# Reshaping a minibinder against a HigA-family antidote protein

The surface covered by this binder belonged to a bacterial addiction module antidote protein of the HigA family. Its middle was a hydrophobic patch rich in methionine. Glutamates and a proline-rich loop bordered it on one side, and arginines and exposed backbone on the other.

Target sequence: MSKSRTTTKGRTTSSPRVGKGALHSRRLPEKRPPTHPGEMLLEELLKPMGISQRLLAERMEVSSSRVAEVVRKRRGVTPKIALRLARVVGMPADFWLGLQQNWDLWQAMHRD

Starting binder, 64 residues: MRPIRYTARELRRIFLRIIRHLARRYGLDVEPDVYRQARRYFREFLAPHAAGSADPDFFWWAAQ

Predicted structure:
């Protein structure tokens, strides 16, 4: 059976949208919480690149406490903060907002 | 607001870290076509932060 994926596979798998869709094909992880945007920011951008939270806050023109709260998962990313992240540290605003949306959805699904 | 600039190596490292992070969180292997699409996405949006527009390491890596 596994093989009737078929000669038509070229049609479905060759589509660039399918490739992009495959990365986003699952909205949420099955067995663990999705990544909070603060976790992504701290662990995959700030720490590896040696960017301090203070420098980031200065460049974003927000308070250092605001950045600290986001990094600690105590505050979410709003559209305004997402736009500032995109301009200063990179990744488009919809990347940051998508992480926030998935986090909020997970929290709502797993709340008492 | 002044953007943070990255070398081509830093940009590649950020890209790979993000991809690996998401793959691990979802328990997925990154398939070649997913990897290529994700790389094109990051190239389009990460290139403005590159320190030099003509860095050969960046272009060779990004064109893979």
């Amino acid at each position: 059976m596994s093989k009737s994926r078929t000669t038509t596979k070229g049609r479905t798998t060759s589509s660039p949208r399918v490739g992009k869709g495959a990365l986003h094909s699952r909205r949420l992880p099955e067995k663990r919480p999705p990544t909070h945007p603060g976790e992504m920011l701290l662990e995959e951008l700030l720490k590896p690149m040696g960017i301090s939270q203070r420098l980031l806050a200065e460049r974003m023109e927000v308070s250092s406490s605001r950045v600290a709260e986001v990094v600690r998962k105590r505050r979410g990313v709003t559209p305004k903060i997402a736009l500032r992240l995109a301009r200063v540290v990179g990744m488009p605003a919809d990347f940051w907002l998508g992480l926030q949306q998935n986090w909020d959805l997970w929290q709502a699904m797993h709340r008492d | 607001m002044r953007p943070i600039r990255y070398t081509a190596r830093e940009l590649r490292r950020i890209f790979l870290r993000i991809i690996r992070h998401l793959a691990r969180r979802y328990g997925l292997d990154v398939e070649p076509d997913v990897y290529r699409q994700a790389r094109r996405y990051f190239r389009e949006f990460l290139a403005p932060h590159a320190a030099g527009s003509a860095d050969p390491d960046f272009f060779w890596w990004a064109a893979q």

All structures were computed, and each outcome reflected a predicted assessment of the interface, not a measured affinity.

The binder's first helix crossed the patch, setting Ile14, Ile18 and Leu22 among target Met40, Leu45, Met49, Met91 and Phe95. Along the same helix, Arg17, His21 and Arg25 met the polar border around target Thr35, Glu39 and Glu44. The binder's N-terminal loop ran beside target Arg59 and Val88, and its second helix reached target Met91 and Pro92.

A script chose the swaps and applied them to the incumbent, the best design so far. All swaps were in the binder, and target residues are always identified as such.

## Trial 1: Asp33Gly + Phe45Ile

Asp33Gly + Phe45Ile left predicted affinity about unchanged, and the starting design remained the incumbent. Position 33 had no lasting contact with the target in either form. Isoleucine gave up the contact between Phe45 and target Pro92, and the binder shifted, suggesting that this ring contributed little.

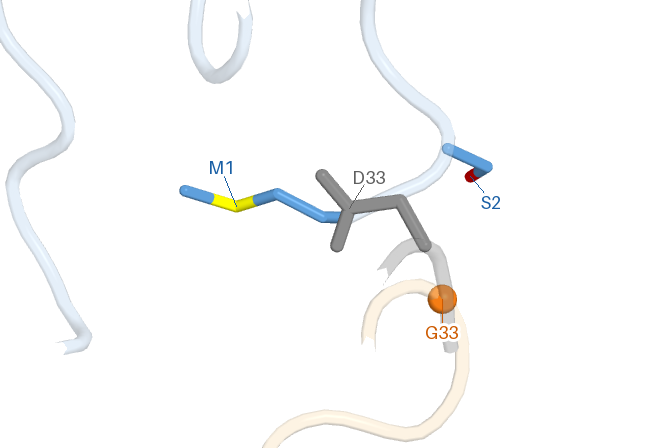
Asp33Gly near target Met1 and Ser2, with the old binder laid onto the new pose, the old side chain gray, the new one orange and target residues blue. Dashes in these pictures mark polar contacts in a single prediction; the text follows the consensus of the predictions, so the two can differ.

## Trial 2: Glu10Tyr + Leu28Asp + Phe42Val

Glu10Tyr + Leu28Asp + Phe42Val ranked worse and was dropped. Tyr10 added hydrogen bonds to the backbone of target Pro48 and Met49, but Val42 no longer reached target Met91. Position 28 stayed outside the interface. As the pose moved, Tyr26 lost its hydrogen bond to target Arg27. The losses may have outweighed the gains, though no single swap could be blamed.

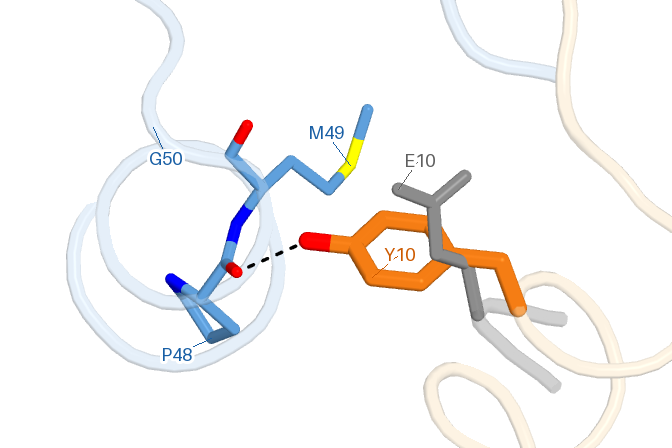
Glu10Tyr beside target Pro48, Met49 and Gly50.

## Trial 3: Arg25Tyr + Gln37Arg

With Arg25Tyr + Gln37Arg, predicted affinity fell sharply. Arg25 had formed a salt bridge with target Glu39 and hydrogen bonds to target Thr35 and the backbone of target Pro33 and Pro34. Tyrosine merely rested against that loop, while Arg37 lost the glutamine's contact with target Lys20. The likelier cause was the lost polar network, since tyrosine lacks arginine's charge and its spread of hydrogen-bond donors.

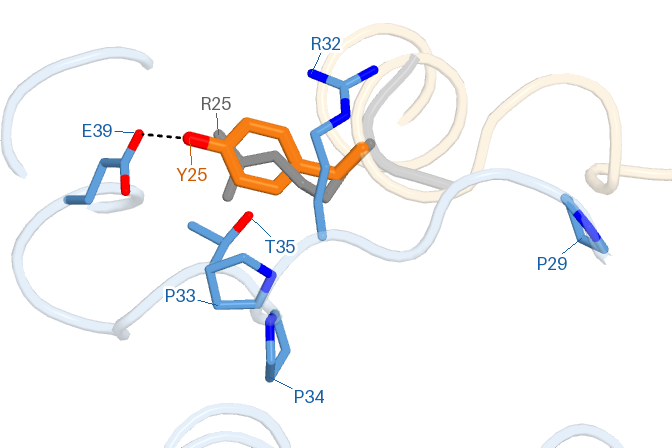
Arg25Tyr with target Pro29, Arg32, Pro33, Pro34, Thr35 and Glu39.

## Trial 4: Tyr41Asp + His49Arg

Tyr41Asp + His49Arg ranked level with the incumbent, which stayed. Tyr41 had touched target Lys20, and His49 target Gly90. Neither replacement held a contact in the shifted pose, although Met1 gained a backbone hydrogen bond to target Glu61. In this design, both original side chains appeared dispensable.

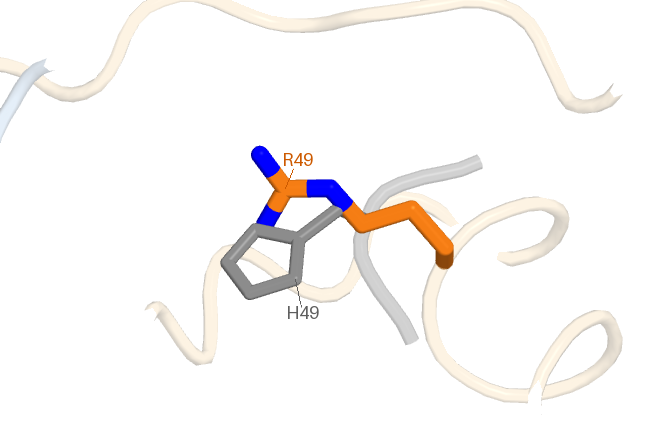
His49Arg, with the old binder laid onto the new pose and no target residue near enough to draw.

## Trial 5: Met1Lys + Ile14Met + Gln37Tyr

The calculation disfavored Met1Lys + Ile14Met + Gln37Tyr. Lys1 gained a salt bridge with target Glu61 and a backbone hydrogen bond to target Arg87, but brought its positive charge close to target Arg84. Met14 kept the contact with target Leu45 and lost target Met49, while position 37 traded target Lys20 for target Pro16. Repulsion and thinner hydrophobic coverage were both plausible costs.

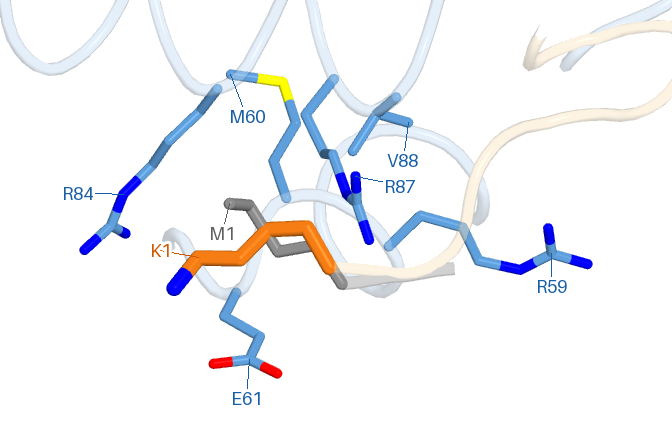
Met1Lys among target Arg59, Met60, Glu61, Arg84, Arg87 and Val88.

## Trial 6: Pro48Gly + His49Arg

Pro48Gly + His49Arg made no clear difference to the ranking and was not kept. Position 48 did not engage the target before or after. Arg49 again lost the histidine's contact with target Gly90, further evidence that this loop mattered little in the starting pose.

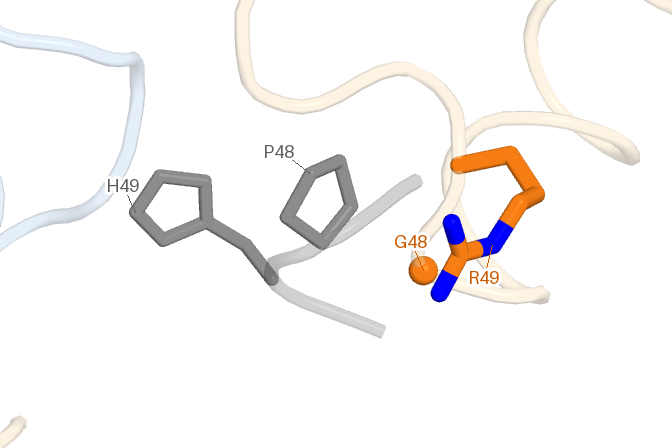
Pro48Gly + His49Arg, with the old binder laid onto the new pose and no target residue in drawing range.

## Trial 7: Ile14Met + Arg17Tyr + Phe42Trp

Ile14Met + Arg17Tyr + Phe42Trp was computed to be strongly unfavorable. The variant could not be placed reliably on the target, so only the old contacts offered clues. Arg17 had formed a salt bridge with target Glu44, Ile14 had covered target Leu45 and Met49, and Phe42 had met target Met91. Removing the charge may have mattered, but the swaps could not be separated.

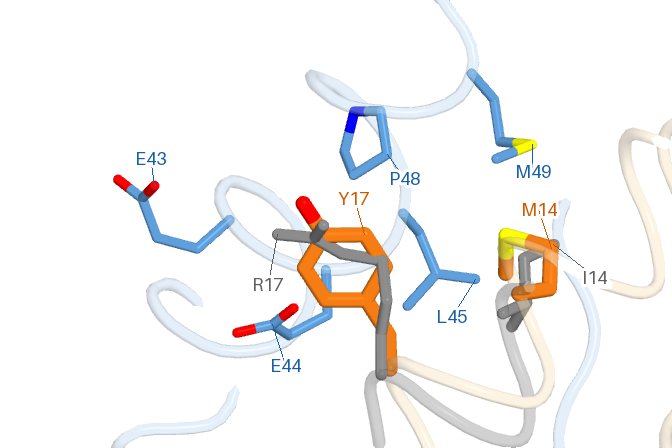
Ile14Met + Arg17Tyr, with the variant laid onto the earlier pose beside target Glu43, Glu44, Leu45, Pro48 and Met49.

## Trial 8: His21Thr + Phe42Trp

His21Thr + Phe42Trp ranked far worse. His21 had bridged target Thr35 and Glu44 through hydrogen bonds, whereas threonine touched only target Met40, probably being too short to span that gap. Trp42 lost contact with target Met91, and Tyr26 loosened its hold as the binder moved. The bulky tryptophan may therefore have shared the blame.

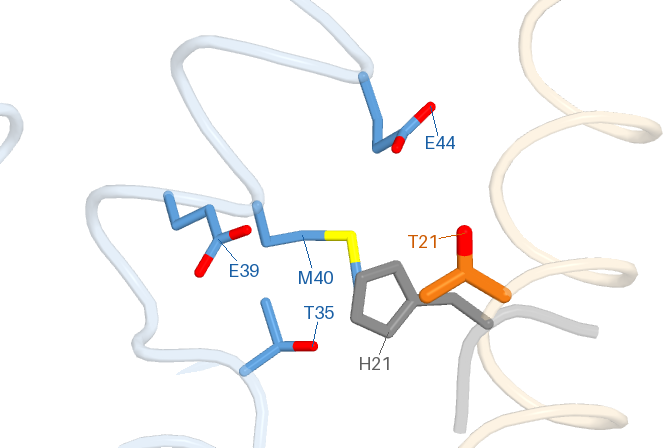
His21Thr facing target Thr35, Glu39, Met40 and Glu44.

## Trial 9: Arg13Glu + Ile18Phe + Phe45Asn

With Arg13Glu + Ile18Phe + Phe45Asn, predicted affinity rose, and this variant became the incumbent. Phe18 kept the isoleucine's contacts with target Met40 and Phe95, gave up target Met91, and reached target Glu44 and Leu45. Glu13 still touched target Met49, and Asn45 target Pro92.

The binder also resettled, bringing Tyr41 onto target Met91 and Leu46 onto target Gly90. A broad ring filling the hydrophobic patch more fully was a plausible explanation, although Ile18Phe was never tested alone.

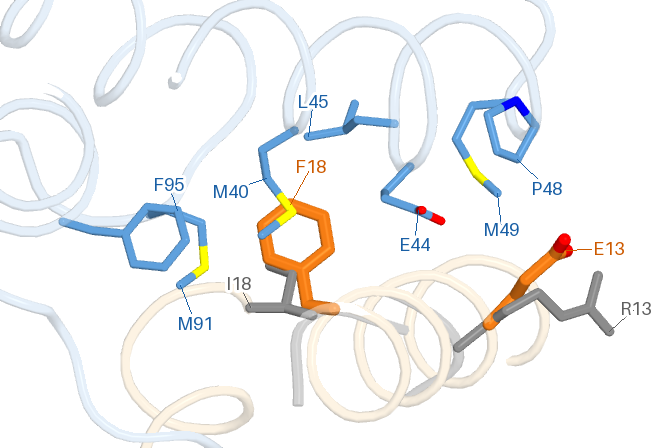
Arg13Glu + Ile18Phe with target Met40, Glu44, Leu45, Met49, Met91 and Phe95.

## Trial 10: Tyr41Asp + His49Arg

Tyr41Asp + His49Arg, the pair from trial 4, was this time disfavored by the calculation. In the new incumbent, Tyr41 lay against target Met91 and Pro92, while His49 touched target Val89 and Gly90 and hydrogen-bonded to the backbone of target Arg87. All those contacts vanished. The same swaps apparently cost more once the pose had given these positions more to do.

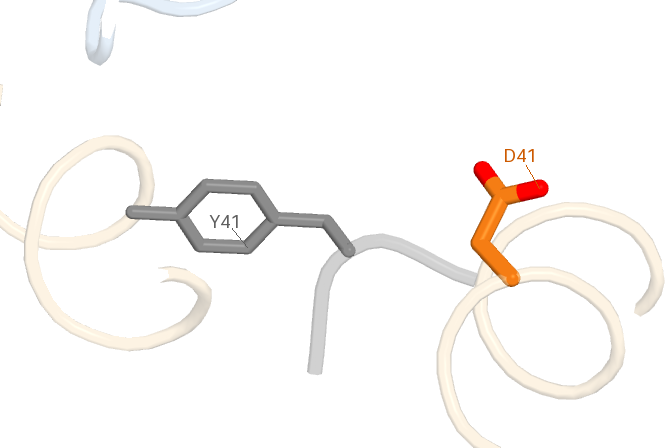
Tyr41Asp, with the old binder laid onto the new pose and no target residue close enough to show.

## Trial 11: Arg2Glu + Tyr41Asp + His49Arg

Arg2Glu + Tyr41Asp + His49Arg brought a steep fall in predicted affinity. Glu2 removed a like-charge pairing with target Arg59, and Arg49 hydrogen-bonded to the backbone of target Arg87 and Val88. However, position 49 no longer lay against target Val89 and Gly90, and Asp41 lost target Met91. A carboxylate seemed ill suited to that hydrophobic spot, but the contacts did not explain why the fall exceeded that of trial 10.

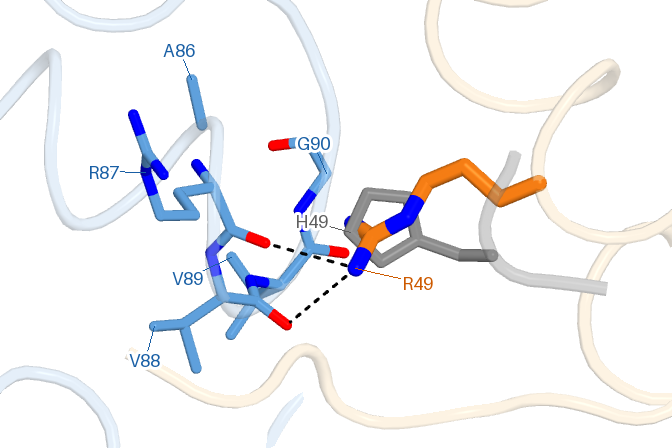
His49Arg along target Ala86 through Gly90.

## Trial 12: Glu31Gln + Val34Met + Tyr41Ile

The calculation strongly disfavored Glu31Gln + Val34Met + Tyr41Ile. Positions 31 and 34 had no persistent target partner in either design. Ile41 left target Met91 and Pro92 and only grazed target Pro16, while His49 lost its hydrogen bond to target Arg87. This suggested that position 41 needed tyrosine's reach or flat shape, beyond simple hydrophobicity.

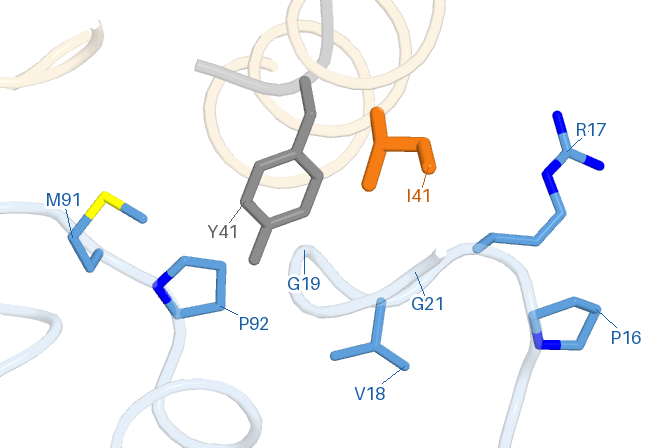
Tyr41Ile with target Met91, Pro92 and the segment around target Pro16.

## Trial 13: Met1Gln + Arg25Tyr

Met1Gln + Arg25Tyr ranked far below the incumbent. Gln1 lost the methionine's contacts with target Arg59 and Glu61. Tyr25 only brushed target Pro29 and Thr35, giving up the arginine's hydrogen bonds and its salt bridge with target Glu39. The resemblance to trial 3 pointed to position 25, although both ends of the interface had lost contacts.

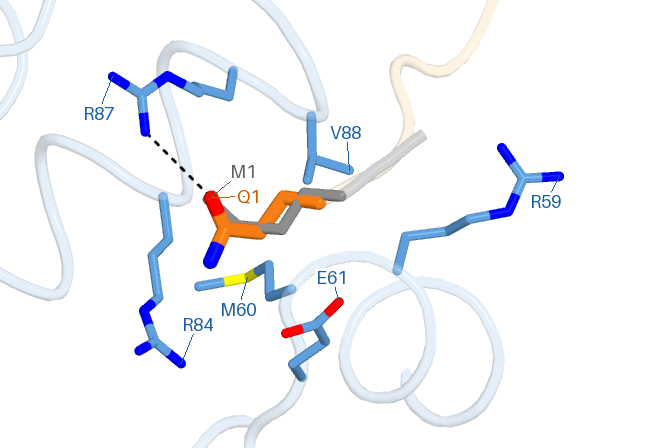
Met1Gln among target Arg59, Met60, Glu61, Arg84, Arg87 and Val88.

## Trial 14: Arg2Glu + Gln37Glu

Arg2Glu + Gln37Glu was computed to be roughly neutral, so the incumbent stood. Glu2 kept the backbone hydrogen bond to target Arg59 while removing the neighboring like charge, and Glu37 lost only a faint contact with target Val18. Position 2 seemed to work mainly through its backbone.

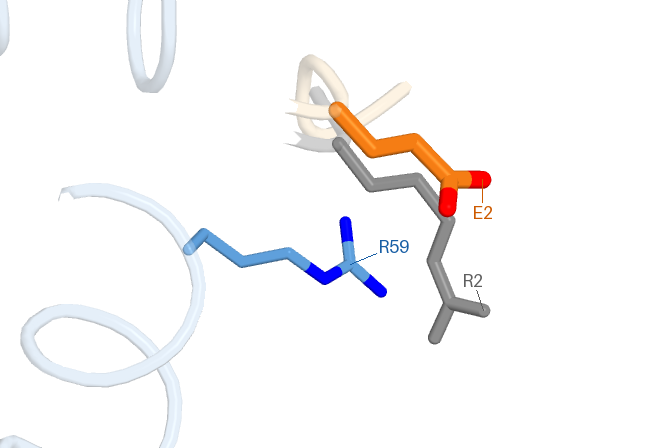
Arg2Glu next to target Arg59.

## Trial 15: Arg25Leu + Asn45Ala

Arg25Leu + Asn45Ala was computed to be highly unfavorable. Ala45 preserved the contact with target Pro92, but Leu25 touched only target Asn102 in a shifted pose. Its hydrocarbon side chain could not replace the arginine's bonds to target Pro33, Thr35 and Glu39. Leucine and tyrosine had now both accompanied large losses, implicating that polar network.

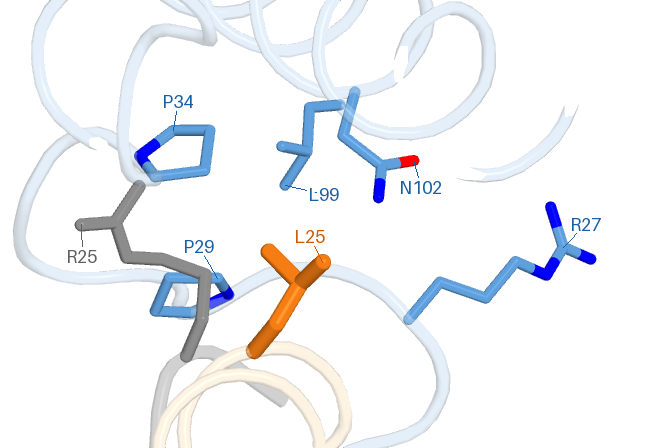
Arg25Leu, with the old binder laid onto the new pose near target Arg27, Pro29, Pro34, Leu99 and Asn102.

## Trial 16: Glu10Gln + Leu22Phe

The calculation favored Glu10Gln + Leu22Phe, and both swaps passed into the incumbent. Leu22 had touched only target Met40, whereas phenylalanine also reached target Phe95 and Leu99. Gln10 lay against target Met49 as the glutamate had, and His21 lost a contact with target Glu39. Wider hydrophobic coverage was the likeliest source of the gain, though removing the charge at position 10 may have contributed.

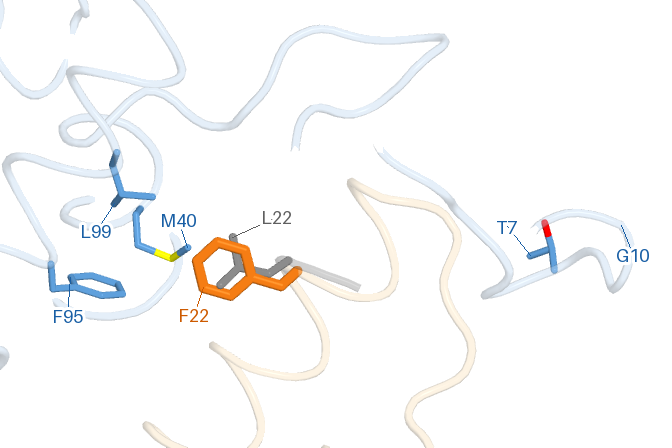
Leu22Phe with target Met40, Phe95 and Leu99, alongside target Thr7 and Gly10.

## Trial 17: Val30Tyr + Ala38Leu + His49Arg

With Val30Tyr + Ala38Leu + His49Arg, predicted affinity fell. Position 30 stayed off the target, Leu38 newly reached target Phe95, and Arg49 hydrogen-bonded to the backbone of target Ala86, Arg87 and Val88. Meanwhile, Ile14 lost target Leu45, and Arg25 and Tyr26 lost hydrogen bonds to the target's backbone. The new contacts may have come at the expense of the first helix's fit.

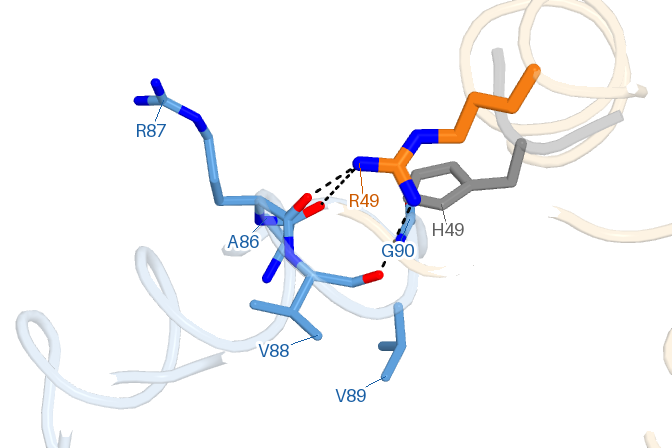
His49Arg beside target Ala86, Arg87, Val88, Val89 and Gly90.

## Trial 18: Arg2Glu + Arg9Ala + Ala38Leu

Arg2Glu + Arg9Ala + Ala38Leu ranked worse. Glu2 retained the arginine's contacts with target Arg59, position 9 remained outside the interface, and Leu38 picked up target Leu23. These contacts did not explain the decline.

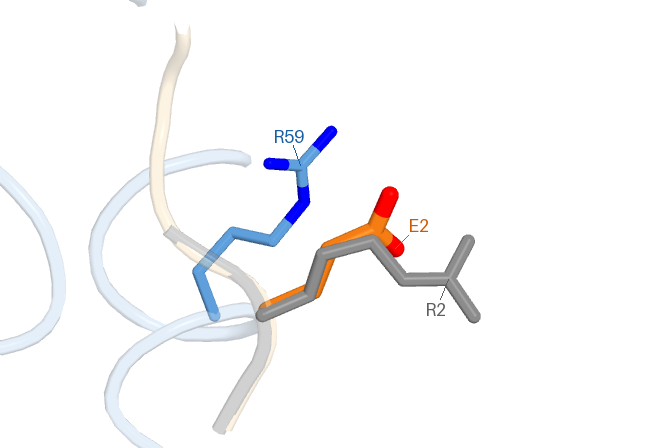
Arg2Glu alongside target Arg59.

## Trial 19: Leu46Ile + His49Arg

Leu46Ile + His49Arg was computed to be unfavorable. Leu46 had rested on target Gly90 and Met91, and His49 had hydrogen-bonded to the backbone of target Arg87 and Gly90. Neither replacement held on as the pose shifted, and Asn45 lost target Pro92. This edge seemed sensitive to side-chain shape, though either swap could have been responsible.

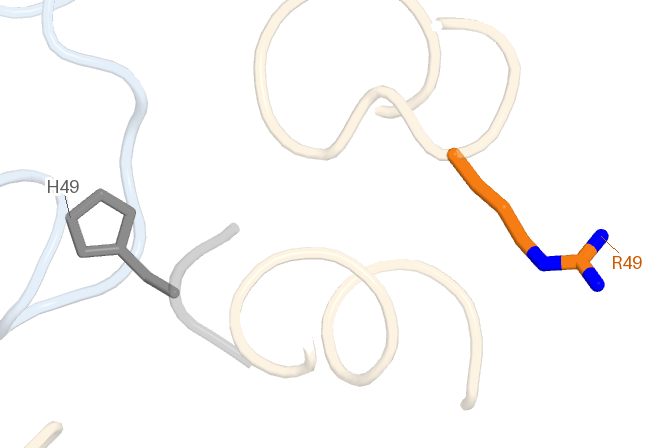
His49Arg, with the old binder laid onto the new pose and no target residue near enough to appear.

## What this target wants from a binder

The best design overall came from trial 16 and carried Glu10Gln + Arg13Glu + Ile18Phe + Leu22Phe + Phe45Asn. It ranked better than the start, and its interface was predicted with confidence.

Final sequence: MRPIRYTARQLREIFLRFIRHFARRYGLDVEPDVYRQARRYFRENLAPHAAGSADPDFFWWAAQ

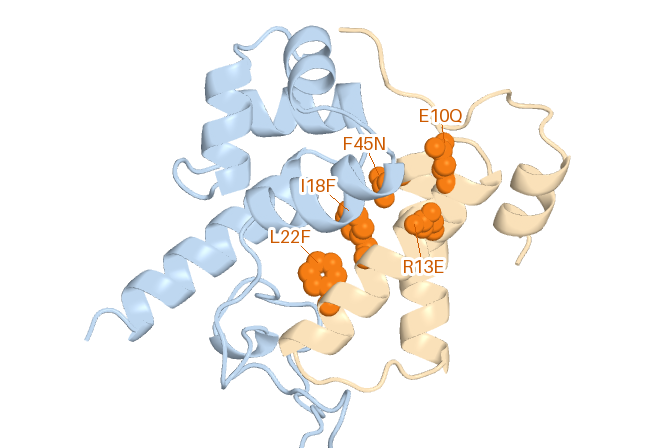
The whole final complex, with the target pale blue, the binder pale orange and the side chains that differ from the start as orange spheres.

The predictions favored a first helix with a broad hydrophobic face. Phe18 and Phe22 together covered target Met40, Leu45, Phe95 and Leu99, and Ile14 extended that face to target Met49. Each improvement included an aliphatic-to-aromatic swap there, always in company with other changes.

At the acidic border, they favored side chains able to reach and donate hydrogen bonds. Arg25 had the strongest support, linking target Glu39, Thr35 and the nearby backbone. His21 bridged target Thr35 and Glu44, and Arg17 paired with target Glu44. Every variant that replaced one of these ranked far worse.

On the other flank, the preferred designs kept Met1 near target Met60 and Val88, with backbone hydrogen bonds securing the N-terminal loop. Once the pose had resettled, they also kept an aromatic Tyr41, a hydrophobic Leu46 and a hydrogen-bonding His49 along target Arg87 through Pro92.

The predictions thus argued against trading the polar anchors for shorter or more hydrophobic residues, against aspartate or isoleucine at an engaged position 41, and against gaining new contacts while loosening the first helix. They also favored judging each swap in the current pose, since a pair tolerated at the start became costly after the binder moved.